# Shaping a nanobody interface against a Hexamita inflata protein

The target, a putative protein from Hexamita inflata or possibly one domain of it: MNSSPFDLLQETITDNARLKILLRSNQQIEGELKSYDRHFNLMLVNAIVNGEQKKNYFLRGDNVIFIQKINM

The starting binder, a nanobody (VHH): QVQLVESGGGLVQAGGSLRLSCAASGSNSTSDWMGWYRQAPGKQRELVATISYYGNTIYADSVKGRFTISRDNAKNTVYLQMNSLKPEDTAVYYCRHIIGLGYVLAFYWGQGTQVTVSS

This is the structural model for those sequences.
């Protein structure tokens, strides 16, 4: 049975869940996952970035150190 | 805690070959990807190749046919065989380990190893 880090991302989209993301800059970002690619680049919607709301926010995968699915 | 130890970088003439290694310690996951990224001066870090625990691979178009990624799951080590090297391959090569832990993805980077291809 194959397991993939992409399975968590796809499940997040399917569940309309939010992600909590920690970047190498020590910045924390939260948002709903709209899409991703094989580089772990993420397109977020309804994101919270440094306490400010953003309708759309793009994250490069090379800056990510931690992704947590928040299913509430 | 996961630690990544890279080796195998260096100076090589164009057309030559190098083999990079990256050993991961502190991890026992079968839900992972190991791989290599590179960053040339003045450029963004880019994917070179990645391989899953079960052997599924992804390569950047720029390295297909020249680079081969492989892994030894018993040693928790990923390898990058780089053949037909070009000056454009000059970069710091970073090992990356991505581990799934329930509802969490954790991403680990090595400190990088320099590859310099002289013309």
């Amino acid at each position: 049975m194959n397991s993939s880090p992409f399975d968590l991302l796809q499940e997040t989209i399917t569940d309309n869940a939010r992600l909590k993301i920690l970047l190498r800059s020590n910045q924390q970002i939260e948002g709903e996952l709209k899409s991703y690619d094989r580089h772990f680049n993420l397109m977020l919607v309804n994101a919270i970035v440094n306490g400010e709301q953003k309708k759309n926010y793009f994250l490069r995968g090379d800056n990510v150190i931690f992704i947590q699915k928040i299913n509430m | 805690q996961v630690q990544l130890v890279e080796s195998g970088g260096g100076l090589v003439q164009a057309g030559g070959s190098l083999r990079l290694s990256c050993a991961a310690s502190g991890s026992n996951s079968t839900s992972d990807w190991m791989g290599w990224y590179r960053q040339a001066p003045g450029k963004q870090r880019e994917l070179v190749a990645t391989i899953s625990y079960y052997g599924n691979t992804i390569y950047a178009d720029s390295v297909k046919g020249r680079f081969t990624i492989s892994r030894d799951n018993a040693k928790n080590t990923v390898y990058l065989q780089m053949n037909s090297l070009k000056p454009e391959d000059t970069a710091v090569y970073y090992c990356r380990h991505i581990i799934g832990l329930g509802y969490v993805l954790a991403f680990y980077w090595g400190q990088g190893t320099q590859v310099t291809v002289s013309s």

The site included the target's N-terminal region around Pro5, its nearby Phe40, and a strand running from Ile65 to Lys69. The binder's CDR3 paired with that strand through backbone hydrogen bonds from Tyr103, Leu105 and Phe107. CDR1 lay near the target's N-terminus, while CDR2 and the framework supplied further contacts. Numbering is sequential along each chain and follows no antibody scheme.

All structures and binding effects here were computed, and none was measured. Each step altered the parent, meaning the best design so far.

## The margins of the site

Once Gly102Tyr and Val104Thr were introduced, the binder was predicted to hold the target about as before. In CDR3, Gly102 had grazed target Leu8, whereas tyrosine found no lasting partner. Thr104, similar in shape to valine, kept the contacts with target Phe66 and Gln68. Neither substitution was retained.

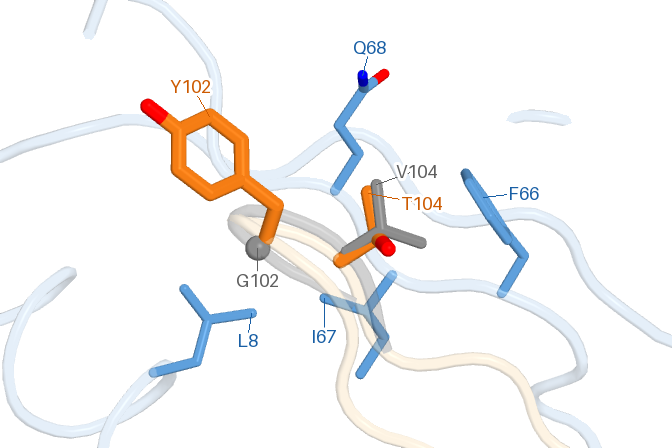
Val104Thr and Gly102Tyr, with old side chains in gray, new ones in orange, and target Leu8, Phe66, Ile67 and Gln68 in blue. In every panel, a dashed line is a polar contact in that particular model; the text goes by what most predictions agree on, which may be fewer bonds.

Once Tyr59Arg was made, the modelled interaction was essentially preserved, and the parent stayed. Both side chains at this CDR2 position only brushed target Arg38, probably too lightly for the added positive charge to matter.

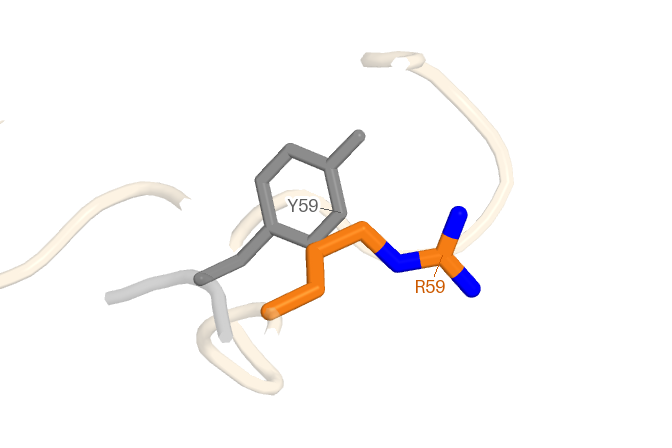
Tyr59Arg, with no target residue near enough to be drawn.

In the variant with Met34Arg and Asn56Ser, predicted binding was about as strong as in the parent. Position 34 in CDR1 had no stable target contact either way, and Ser56 in CDR2 gave up only a faint touch on target Asn2. The pair was dropped.

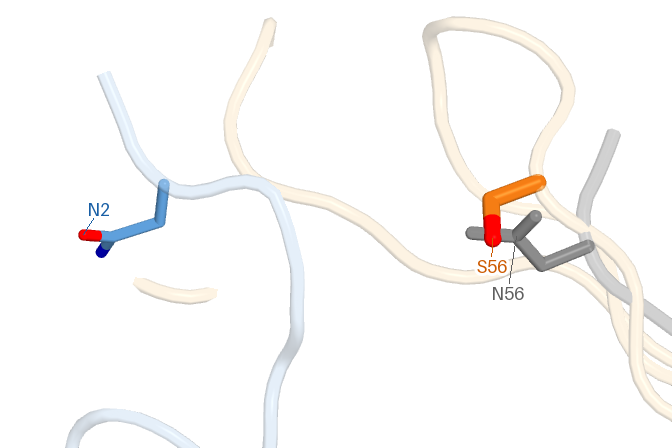
Asn56Ser beside target Asn2.

For Thr30Ala with Tyr103Arg, the computed strength of binding persisted, leaving the parent in place. Ala30 lost a marginal CDR1 contact with target Ser3. Arg103 kept the backbone bond to target Lys69 but traded packing there for a hydrogen bond to target Asn71, while binder Tyr53 reached target Asn2. These exchanges may have balanced out.

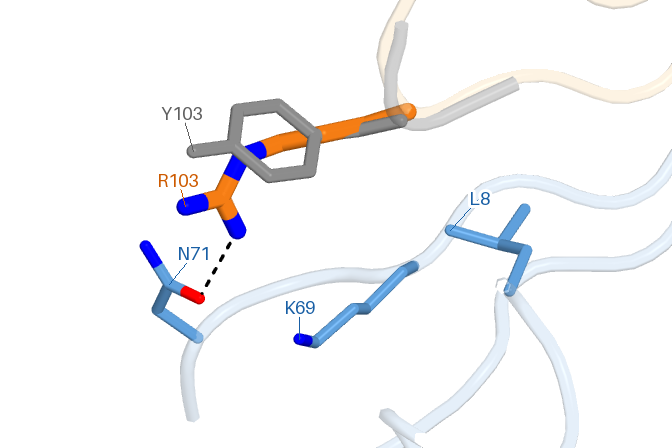
Tyr103Arg with target Leu8, Lys69 and Asn71.

## CDR3 around target Phe40, and the neighboring loops

The variant combining Ile98Pro and Phe107Tyr was expected to bind far less tightly than the parent and was discarded. Ile98 had rested against target Pro5 and Phe40, and Phe107 against target Phe40, Val64, Ile65 and Ile67. The variant could not be placed reliably. Proline might have distorted CDR3, or the hydroxyl might have suited the nonpolar patch poorly, but this step could not separate them.

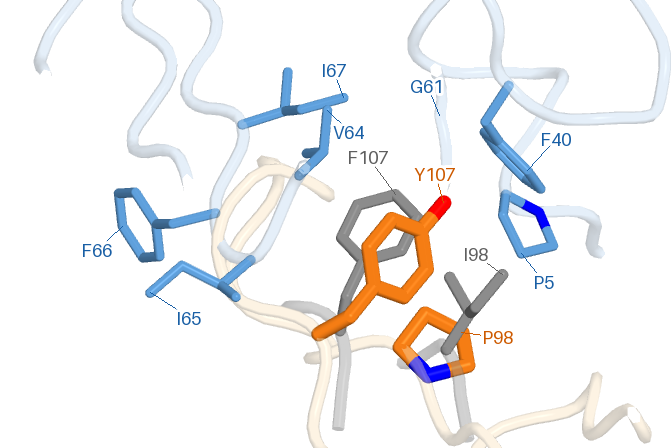
Phe107Tyr and Ile98Pro laid onto the parent's pose, with target residues including Pro5, Phe40, Val64 and Ile67.

For Phe107Trp, predicted binding was much lower, so phenylalanine stayed. No dependable bound arrangement emerged, suggesting that the larger indole did not fit the hydrophobic space between target Phe40 and the strand.

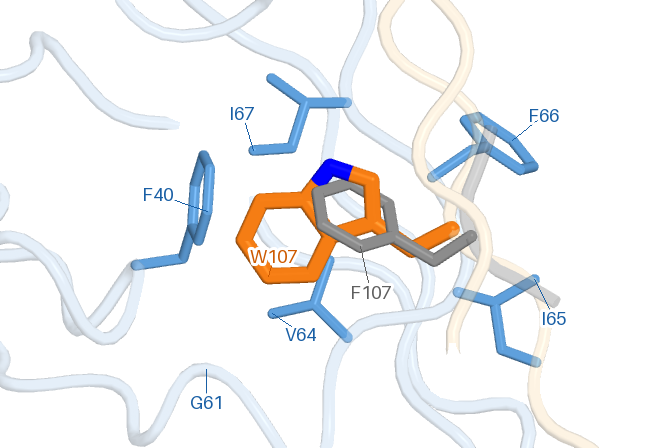
Phe107Trp among target Phe40, Gly61, Val64, Ile65, Phe66 and Ile67.

With Ser31Asp in CDR1, the binder was predicted to bind much as before. Serine had skimmed target Ser3 and Ser4, and aspartate skimmed only Ser3. The carboxylate found no new partner and was not kept.

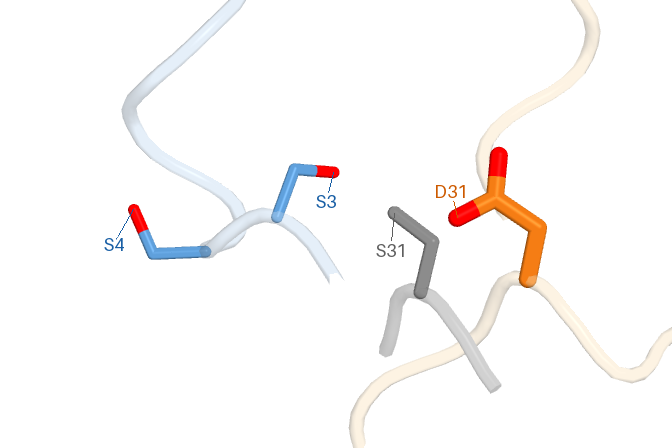
Ser31Asp near target Ser3 and Ser4.

Once Tyr54Pro and Tyr103Phe were made, the computed interaction remained near that of the parent, which stayed. Pro54 lost CDR2's contacts with target Met1 and Asn2, while Phe103 engaged target Lys69 as tyrosine had. Binder Trp33 gained contact with target Phe40, and binder Gln44 lost its hydrogen bond to target Arg60. The lost contacts were apparently minor or compensated.

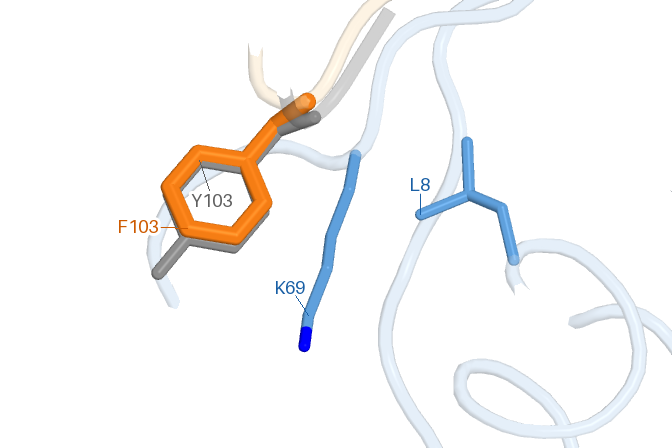
Tyr103Phe with target Leu8 and Lys69.

In the Ile98Trp variant, modelled binding was far weaker than in the parent, and the substitution was rejected. With no trustworthy placement, its contacts were unknown. The space that isoleucine filled against target Pro5 and Phe40 was probably too small for tryptophan.

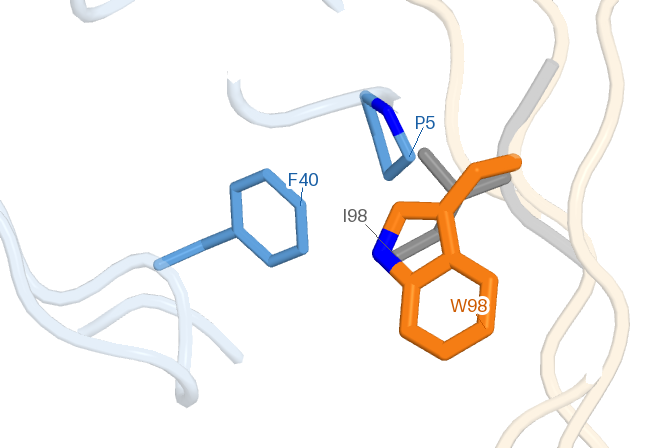
Ile98Trp beside target Pro5 and Phe40.

## CDR1 and the target's N-terminus

For Ser31Asn, the predicted strength of binding grew greatly, and this variant became the parent. Where serine had made only glancing contacts, asparagine settled against target Ser3, Ser4 and Pro5 and hydrogen-bonded to the Ser4 backbone. Binder Trp33 also gained a hydrogen bond to target Ser4. Since the similarly sized aspartate had brought no gain, the neutral amide, which can donate hydrogen bonds, was the likely advantage.

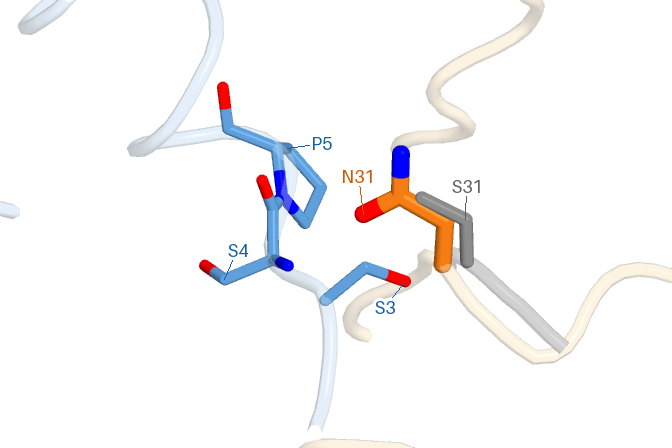
Ser31Asn with target Ser3, Ser4 and Pro5.

The Asp32Asn variant was expected to bind much less tightly than this new parent and was set aside. Asp32 had scarcely reached target Pro5, and asparagine had no stable contact. However, binder Asn31 and Trp33 both lost their hydrogen bonds to target Ser4, and Asn31 its packing there. Aspartate may therefore have held CDR1 in shape for its neighbors.

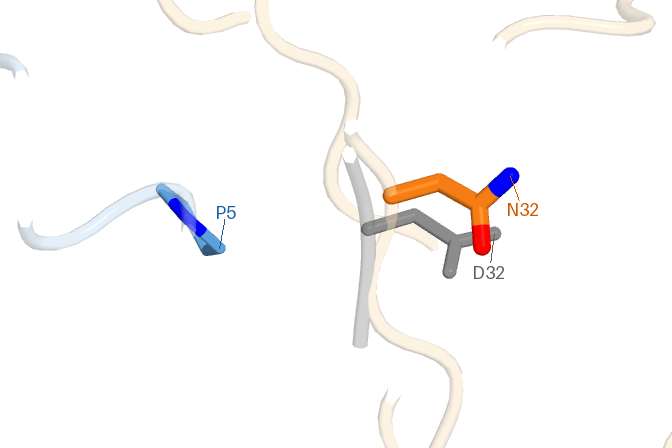
Asp32Asn near target Pro5.

## The paired strand and the loops around it

For Asn56Asp with Tyr103Asp, computed binding was higher, and both were carried forward. Position 56 had no steady contact before or after. Asp103 kept the backbone bond to target Lys69, gave up packing there and hydrogen-bonded to target Asn71, despite lying near the like-charged target Glu11. Binder Arg96 gained a hydrogen bond to the backbone of target Val64. Neither substitution could be credited alone, and the contacts offered an incomplete explanation, since Arg103 had also reached Asn71 without benefit.

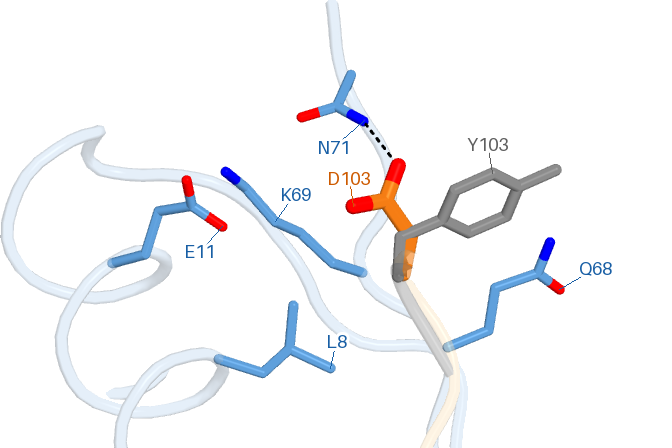
Tyr103Asp with target Leu8, Glu11, Gln68, Lys69 and Asn71.

When Asp32Asn was applied to this parent, the binder was predicted to hold the target more loosely. Both residues just brushed target Pro5, and binder Leu105 lost a contact with target Phe40. The effect again seemed indirect, and Asp32 stayed.

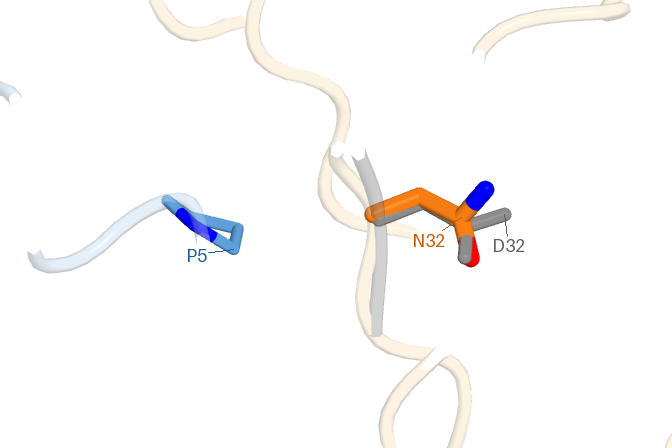
Asp32Asn beside target Pro5.

Once Asp32Gly and Ile58Leu were made, the modelled interaction was severely undermined, and neither was kept. Leu58 in CDR2 lay against target Arg38 as isoleucine had. Gly32 lost the light touch on target Pro5, and binder Asn31 lost its hold on target Ser3 and Ser4, although binder Trp33 reached target Phe40. A loosened CDR1 would fit the earlier results, but a cost from Leu58 could not be excluded.

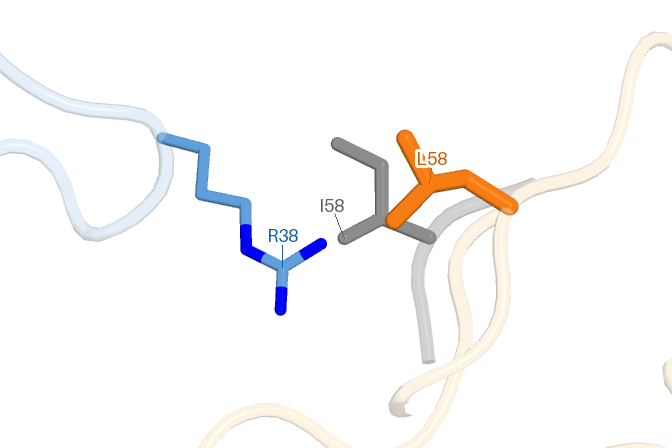
Ile58Leu beside target Arg38.

In the Phe107Tyr variant, the predicted association was weaker than in the parent. Tyrosine kept the strand pairing, hydrogen-bonded to the backbone of target Phe40 and contacted target Gly61, but left target Ile67. Binder Arg96 exchanged its bonds to the target backbone at Gly61 and Val64 for one at His39. Accommodating the hydroxyl apparently cost more than its hydrogen bond returned, and Phe107 remained.

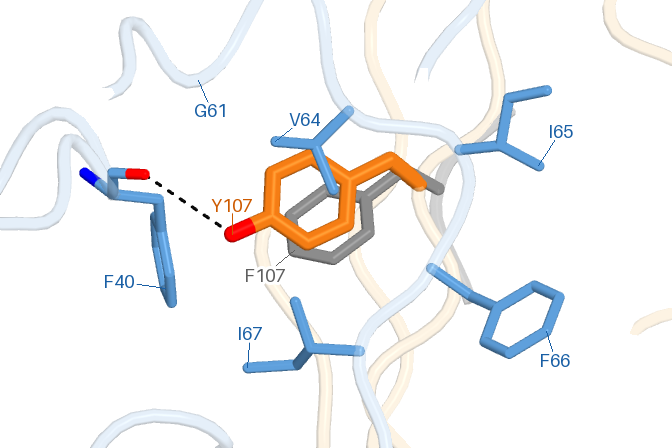
Phe107Tyr among target Phe40, Gly61, Val64, Ile65, Phe66 and Ile67.

For Asn31Ser with Gly102Ala, the computed strength of binding shrank sharply, and the pair was discarded. Ser31 still met target Ser3 but lost the packing and hydrogen bond at Ser4. Ala102 grazed target Leu8 as glycine had, and binder Arg96 lost its bond to target Val64. Given the earlier effect of Ser31Asn alone, its reversal was probably the main cause.

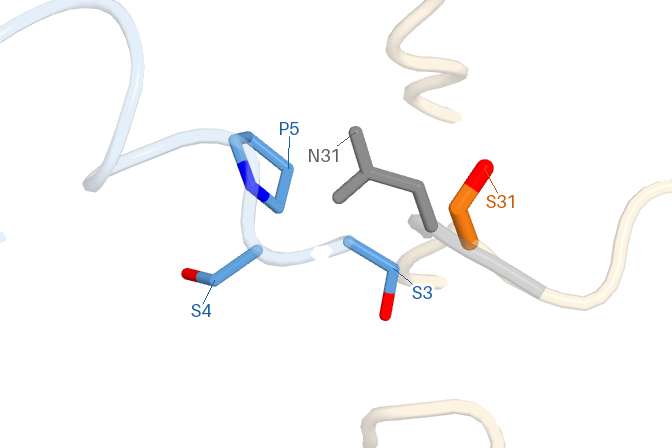
Asn31Ser with target Ser3, Ser4 and Pro5.

The Gly102Val variant was expected to bind less tightly than the parent and was not retained. Valine lost the faint contact with target Leu8, while binder Asp103 gained packing against target Lys69. These changes explained little, though a branched residue may have restricted the CDR3 backbone in a way tyrosine had not.

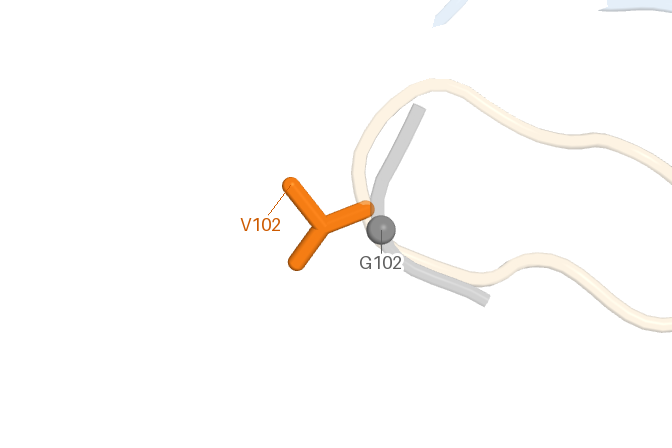
Gly102Val, with no target residue close enough to be drawn.

For Ala106Met, predicted binding was roughly steady, and alanine stayed. This CDR3 residue went from brushing target Ile65 to resting against target Phe66, so added hydrophobic contact did not by itself bring a gain.

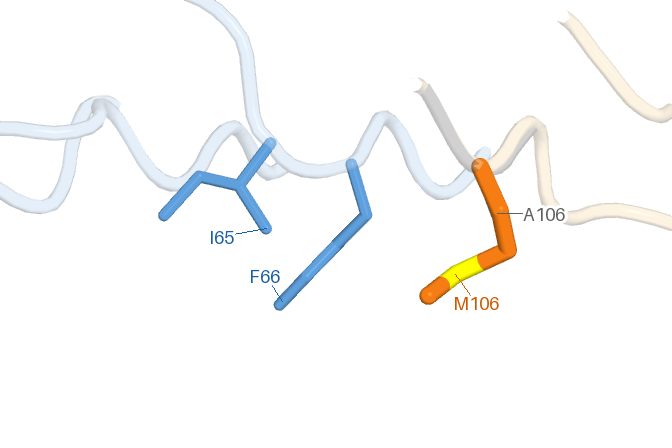
Ala106Met with target Ile65 and Phe66.

With Trp33Ile in CDR1, the binder was predicted to bind more tightly, and the substitution was kept. Isoleucine gave up tryptophan's hydrogen bond to target Ser4, maintained contact with target Pro5 and Phe6, and added target Phe40. Meanwhile, binder Asn31 lost contact with target Ser3, and binder Leu105 with target Phe40. The compact aliphatic side chain may have fitted this nonpolar surface well enough to outweigh those losses.

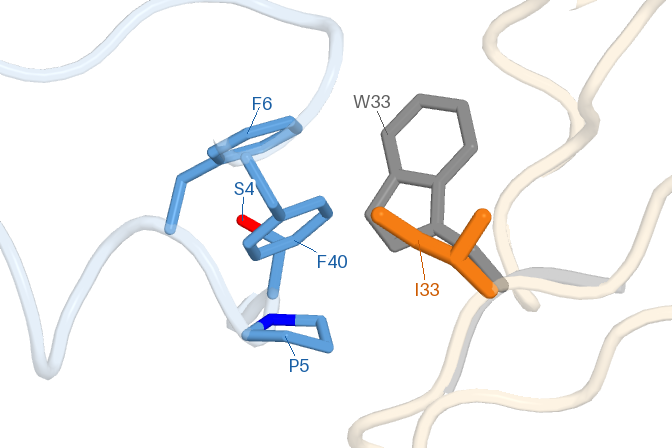
Trp33Ile with target Ser4, Pro5, Phe6 and Phe40.

## The interface as a whole

The best design carried Ser31Asn, Trp33Ile, Asn56Asp and Tyr103Asp, and its predicted binding was far better than that of the start.

Its sequence: QVQLVESGGGLVQAGGSLRLSCAASGSNSTNDIMGWYRQAPGKQRELVATISYYGDTIYADSVKGRFTISRDNAKNTVYLQMNSLKPEDTAVYYCRHIIGLGDVLAFYWGQGTQVTVSS

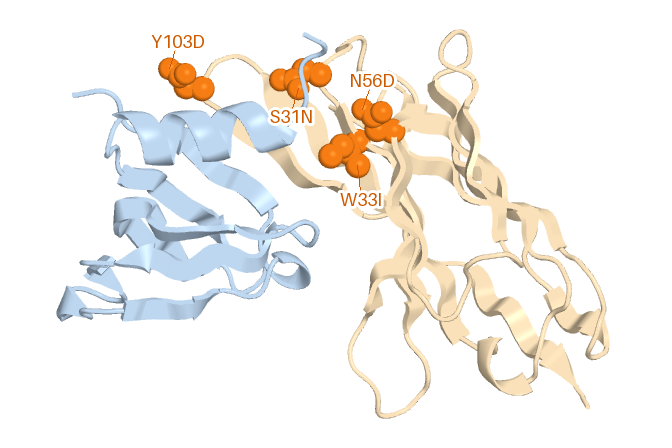
The final complex, with the target in pale blue, the binder in pale orange and side chains that differ from the start as orange spheres.

The predictions favored a CDR3 paired with the target strand through binder positions 103, 105 and 107. Binder Ile98 and Phe107 provided nonpolar side chains of suitable size around target Phe40, while Leu105, which was never varied, covered target Pro5, Leu8, Leu9 and Ile67. In CDR1, they favored an amide at 31 to bond with the target backbone, aspartate at 32 as a probable loop support, and a compact hydrophobic residue at 33. Binder position 103 accepted varied side chains, with aspartate favored when paired with Asp56.

The changes to avoid in the binder, according to the predictions, were tryptophan at 98 or 107, tyrosine at 107, valine at 102, and the loss of Asn31 or Asp32.